Mutating a minibinder against the bacterial toxin HigB

The binder covers an exposed strand of HigB, a type II toxin-antitoxin system toxin, together with a neighboring helix and nearby loops. This surface mixes aromatic and aliphatic side chains with charged ones. The 73-residue binder meets it mainly through its second helix and second strand. All structures and outcomes here are computed, the outcomes from a score of the modelled interface, and none has been tested experimentally.

Target sequence: MSLPVNNEWETSLKAWYKITKAAKWEHLLDLRQTFPSADSVGTCIVFNIHGNKCRLITRINFKWQLVYTLHVLDHAEYDNGRWKNDCDCD

Starting binder: MNLKEILERIEKAYTLGISESIKEFEEVLELVKDDREAFVIVLNKIIEYMKKRGEIVEESGGKIIVFPKELLN

In silico complex, binder last:
Amino acid sequence: MSLPVNNEWETSLKAWYKITKAAKWEHLLDLRQTFPSADSVGTCIVFNIHGNKCRLITRINFKWQLVYTLHVLDHAEYDNGRWKNDCDCD
Amino acid sequence: MNLKEILERIEKAYTLGISESIKEFEEVLELVKDDREAFVIVLNKIIEYMKKRGEIVEESGGKIIVFPKELLN
Repeated sequence: MSLPVNNEWETSLKAWYKITKAAKWEHLLDLRQTFPSADSVGTCIVFNIHGNKCRLITRINFKWQLVYTLHVLDHAEYDNGRWKNDCDCD
Repeated sequence: MNLKEILERIEKAYTLGISESIKEFEEVLELVKDDREAFVIVLNKIIEYMKKRGEIVEESGGKIIVFPKELLN
């Protein structure tokens, strides 16, 4: 799998992908066993990638096992908060 | 709702914003959850439309993982 992000984050995103495709999560608690720092924001789940330098914003449907990657954000983009528009936070 | 109407709903949904389209896809999958043949048809159509709008769809480990084109640009 090749992602068109900068090389610094690509390796960490590939690691996330490998773990995620092998995981069998039925709910958020299962996901948190795999990624303890994952955070739920509205309908989105936020992963810390490459320490706190990158946030991966996802939407996950556990029933259908659909994992939708919405955004890969740096610190400034994450603090901006515009990504929350895709997460039913209003 | 019959299969034709569900497929039309999917066609309209893929032109929505990403979050809205995902909600619509999840709703239509729920409508066909108990009909294996219809479920496969509907799921494959959803994947087809995701690919049409430039998303990469990986089917692996009983999971579907989608990468939007913003990540691919």

Each step mutates the working design, initially this binder. Residues belong to the binder unless marked as the target's.

Problem 1. S19 hydrogen-bonds to the backbone of target D86, L29 rests on target W64, S60 grazes target K21, and I64 pairs with the target strand. What does S19V + L29F + S60H + I64L do?

Solution. It is superior by the score and becomes the working design. V19 retains contact without the hydrogen bond, F29 meets target W64, H60 packs against target K21, and L64 preserves the pairing. Added packing may help, but no single mutation can be credited.

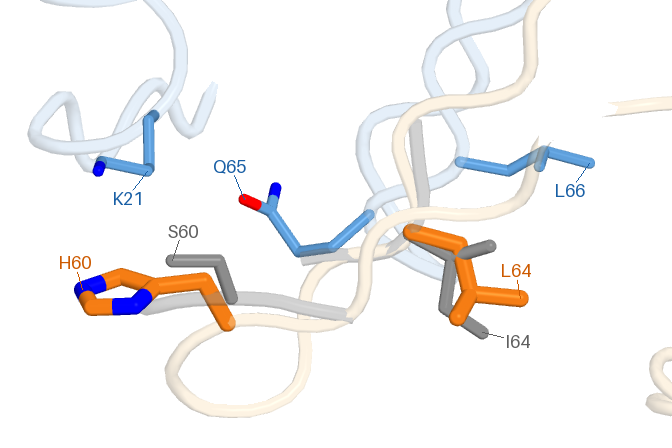
I64L and S60H near target K21, Q65 and L66, with old side chains gray, new ones orange and target residues blue. Throughout, dashed lines are the polar contacts of just the one model drawn; some don't hold up in repeat predictions, and the text doesn't count them.

Problem 2. Loop residue L71 touches target T69, H71 and V72. How does L71V fare?

Solution. The score is about level, so leucine stays. The shorter valine only brushes target L3, P4 and V72, suggesting that leucine's packing adds little in this setting.

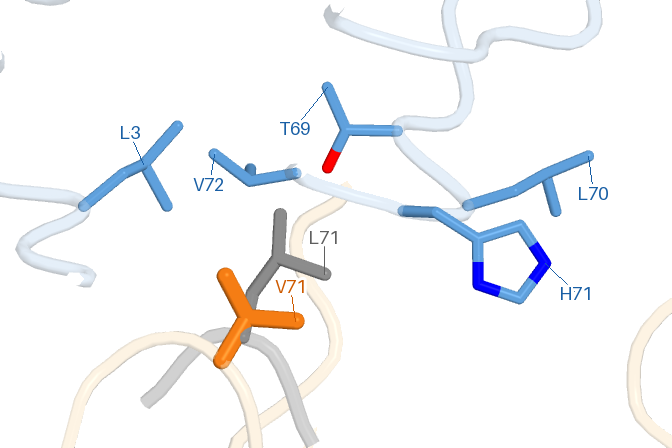
L71V beside target T69, H71 and V72.

Problem 3. I18 and E55 contact target Y68, F39 lies on target W64, and P68 on target T69. What follows from I18T + F39Y + E55D + P68S?

Solution. Predicted affinity is essentially unchanged, and the set is not kept. Each residue retains its partner, which may explain the tie. D55 still hydrogen-bonds, and S68 bonds backbone to backbone.

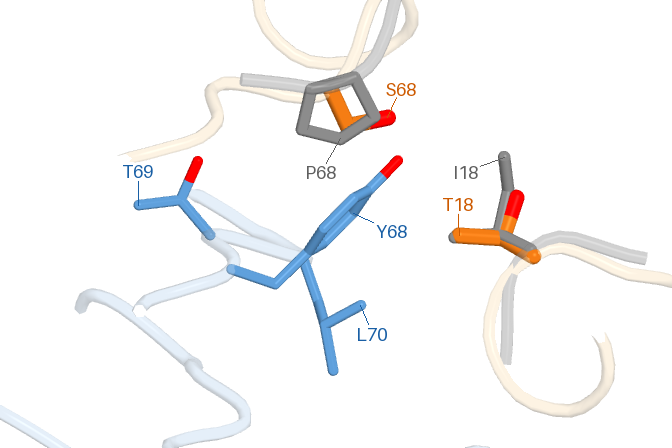
P68S and I18T near target Y68, T69 and L70.

Problem 4. I18, in the second helix, packs against target Y68. What about I18E?

Solution. This mutation is expected to reduce affinity and is dropped. Glutamate adds a hydrogen bond to the tyrosine, but that probably fails to repay the cost of partly burying a charge.

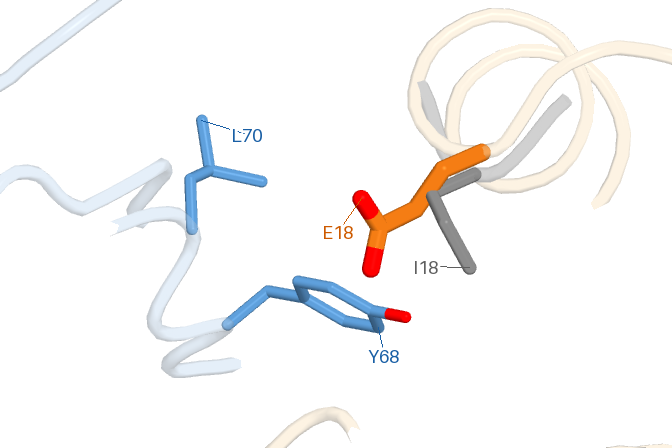
I18E with target Y68 and L70.

Problem 5. V19 touches target D86, R53 hydrogen-bonds to target Y68, E58 lies against target Y17, and V66 pairs with target V67 and T69. What does V19A + R53V + E58A + V66I bring?

Solution. It is far inferior by the score and is discarded. The model cannot place the binder reliably. Three contacting side chains shrink while a central one grows, and their effects cannot be separated.

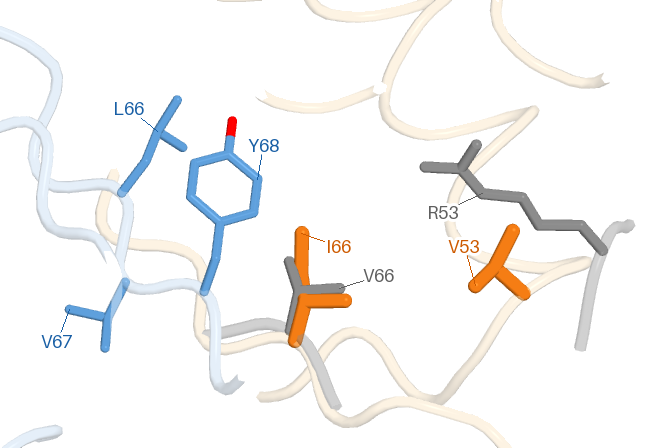
V66I and R53V near target L66, V67 and Y68.

Problem 6. K23 forms a salt bridge with target D88, while K33 touches target W64 near the like-charged target K63. How does K23M + K33R compare?

Solution. Affinity is expected to fall, so both lysines stay. R33 reproduces the old contacts, whereas M23 only skims target R59. The lost salt bridge is the likelier cause, though it is not tested alone.

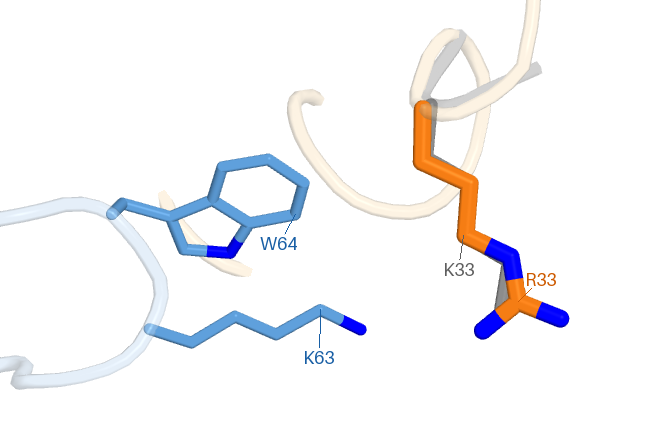
K33R beside target K63 and W64.

Problem 7. G62, in the turn between the binder's strands, lightly touches target W64 and Q65. What does G62N do?

Solution. The score hardly moves, and glycine remains. Asparagine makes equally faint contact, and G61 loses a backbone hydrogen bond to target K24 at no evident cost.

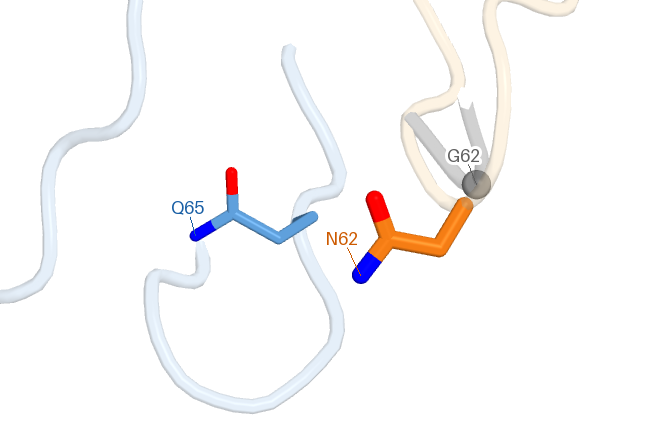
G62N next to target Q65.

Problem 8. E26, in the second helix, forms a salt bridge with target R59 and a hydrogen bond with target N61. What is the effect of E26F?

Solution. The mutant is inferior by the score and is set aside. The ring packs against target I60, N61 and L66, but this apparently cannot replace two polar interactions.

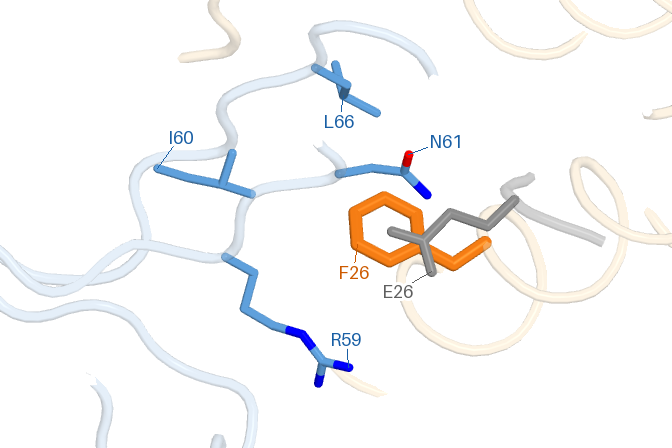
E26F among target R59, I60, N61 and L66.

Problem 9. E26 holds those same partners, and the terminal N73 grazes target P4. What about E26D + N73F?

Solution. The pair is expected to reduce affinity sharply and is rejected. D26 keeps the salt bridge but loses target N61, while F73 settles on target L13 and K14. Aspartate may be too short, though the new ring could also be responsible.

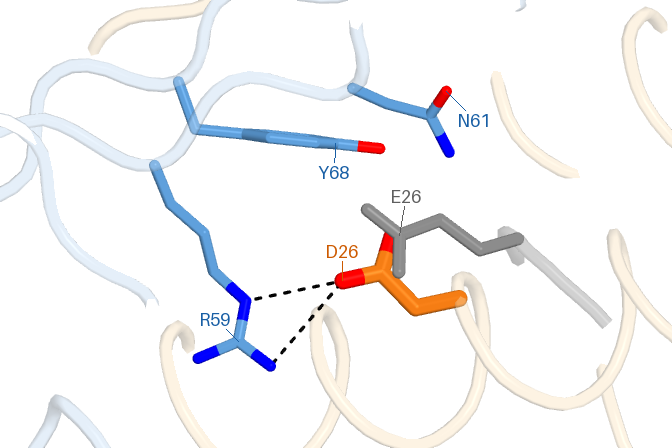
E26D with target R59, N61 and Y68.

Problem 10. I18 and R53 contact target Y68, F29 target W64, and E58 target Y17. How does I18E + F29N + R53Q + E58D fare?

Solution. By the score it is greatly inferior, and it is not retained. No dependable binding arrangement emerges. I18E is already unfavorable alone, and removing the ring at 29 may compound the damage.

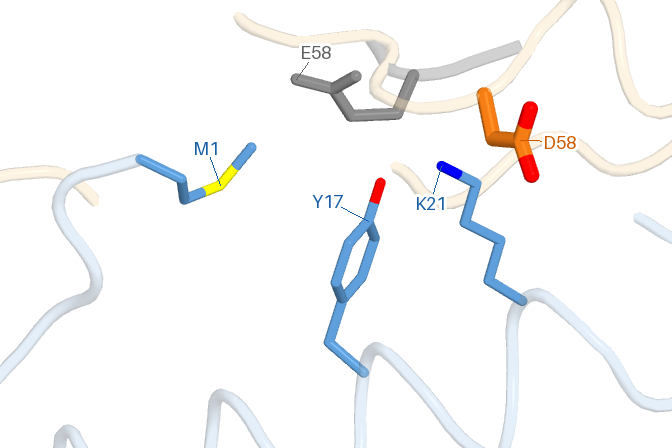
E58D near target M1, Y17 and K21.

Problem 11. L43, in the third helix, has no consistent contact with the target. What does L43R do?

Solution. It is expected to enhance affinity and joins the working design. Arginine makes no consistent contact either. Elsewhere, E58 gains a hydrogen bond to target Y17 and F67 reaches target P4. Any effect seems indirect, and the contacts do not reveal its cause.

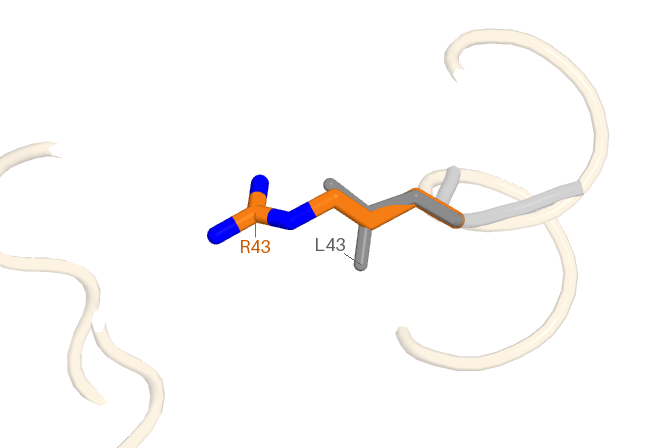
L43R, with no target residue close enough to draw.

Problem 12. P68 rests on target Y68 and T69, and L71 now touches target P4, V5, T69, H71 and V72. What comes of P68S + L71V?

Solution. The pair is superior by the score and is carried forward. S68 hydrogen-bonds to the backbone of target T69 and L70, V71 packs along target residues 69 to 72, and E70 gains a hydrogen bond to target H71. Both mutations appeared in neutral steps, so the benefit may depend on their pairing or on R43.

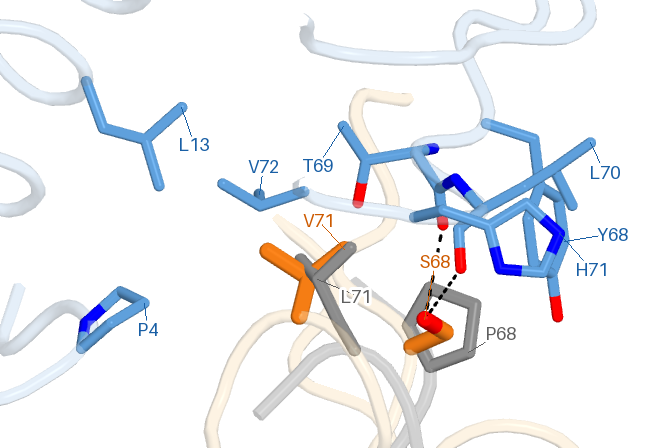
L71V and P68S along target Y68 to V72.

Problem 13. T15 has no regular target partner, and I22 packs against target R59 and Y68. How does T15N + I22V compare?

Solution. Reduced affinity is expected, so neither is adopted. N15 stays out of contact, and V22 keeps the tyrosine but loses the arginine. Isoleucine's extra carbon plausibly helps span the two.

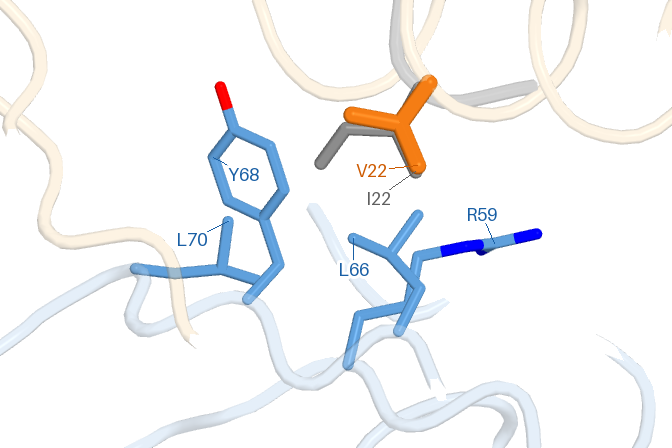
I22V near target R59, L66 and Y68.

Problem 14. In the first strand, I56 just reaches target S2, and E58 hydrogen-bonds to target Y17. What does I56F + E58R do?

Solution. This combination is expected to enhance affinity and enters the working design. F56 packs against target S2, L3, P4 and Y17, while R58 touches that tyrosine without the hydrogen bond. The ring may fill spare room, although the mutations are not tested separately.

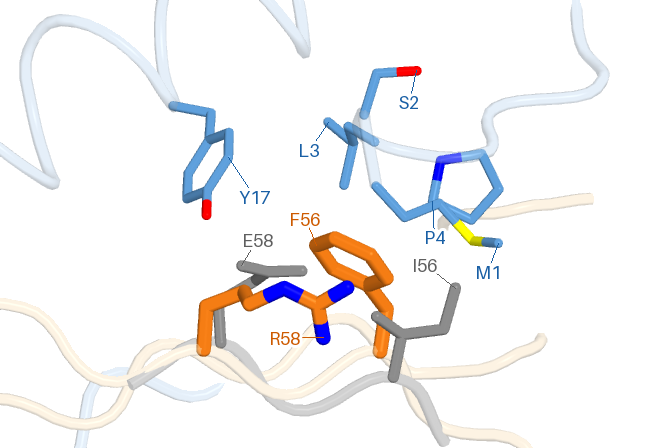
I56F and E58R beside target S2, L3, P4 and Y17.

Problem 15. R53 hydrogen-bonds to target Y68, and K63 to the backbone of target T20 and A23. What about R53Y + K63R?

Solution. The result is inferior by the score and is dropped. Y53 loses steady contact. R63 keeps both bonds and adds one to target Q65, but leaves target K21. Losing the bond at 53 may be the greater cost.

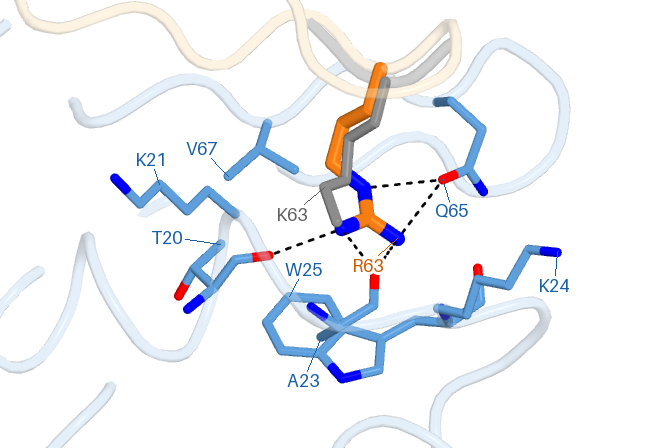
K63R near target T20, K21, A23 and Q65.

Problem 16. V19 touches target L70 and D86, F56 the target's N-terminus and Y17, I65 target Y17, T20 and K21, and E70 target H71. How does V19A + F56Y + I65L + E70M fare?

Solution. A large drop in affinity is expected, and the set is discarded. The binder shifts, A19 keeps only target D86, and the other three lose stable contact. Even conservative swaps may upset close packing, but no culprit is isolated.

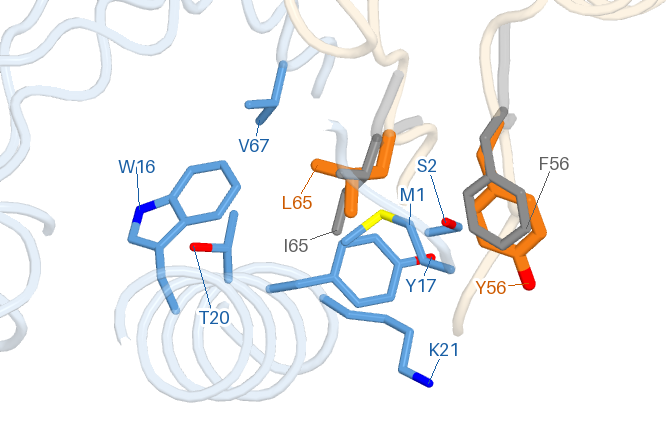
I65L and F56Y near target S2, Y17, T20 and K21.

Problem 17. E26 engages target R59, N61 and W64, and F39 also touches that tryptophan. What follows from E26S + F39S?

Solution. The score marks it as far inferior, so both originals stay. S26 loses the salt bridge and hydrogen bond, and S39 loses the tryptophan. Serine is probably too small for either role.

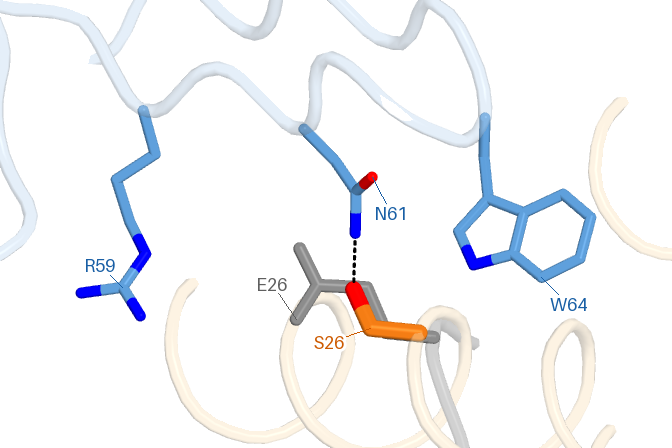
E26S with target R59, N61 and W64.

Problem 18. With E26 still bonded to target R59 and N61, what does E26R do?

Solution. It is expected to reduce affinity and is not kept. R26 merely brushes target N61 and W64. Reversing the charge removes the salt bridge and probably repels target R59.

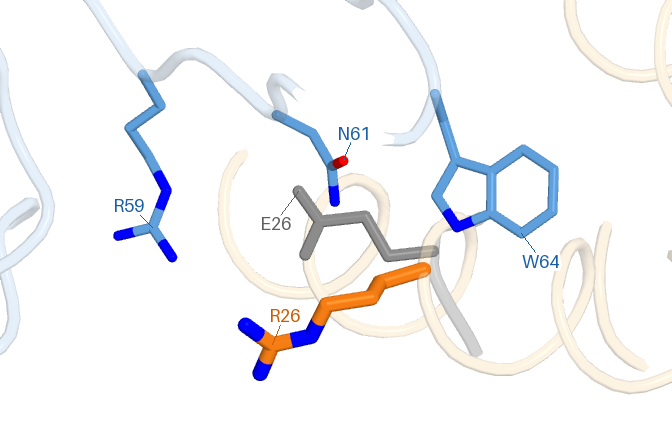
E26R with target R59, N61 and W64.

The best design comes from step 14 and carries S19V + L29F + L43R + I56F + E58R + S60H + I64L + P68S + L71V. It is far superior to the start by the score, and its interface is predicted with confidence.

Final binder: MNLKEILERIEKAYTLGIVESIKEFEEVFELVKDDREAFVIVRNKIIEYMKKRGEFVREHGGKLIVFSKEVLN

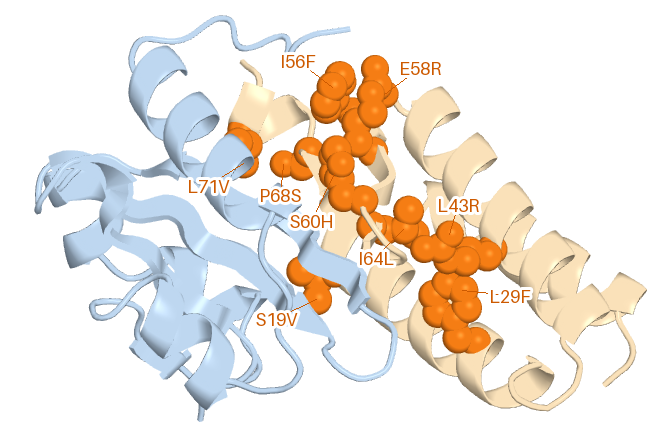
The final complex, with the target pale blue, the binder pale orange and mutated side chains as orange spheres.

The predictions favor a binder that pairs its backbone, at 64 and 66, with target Q65, V67 and T69, and surrounds that strand with hydrophobic packing. Isoleucines at 18 and 22 suit target Y68, phenylalanines at 29 and 39 cover target W64, and F56, I65 and F67 gather around target Y17. The clearest polar preference is glutamate at 26, which reaches both target R59 and N61. Evidence from combined mutations also supports lysine at 23 for target D88, arginine at 53 for target Y68, and serine at 68 together with valine at 71. Arginine at 43 is favored without touching the target. The changes to avoid are replacing E26, placing an acid at 18, and trimming several contacting side chains at once.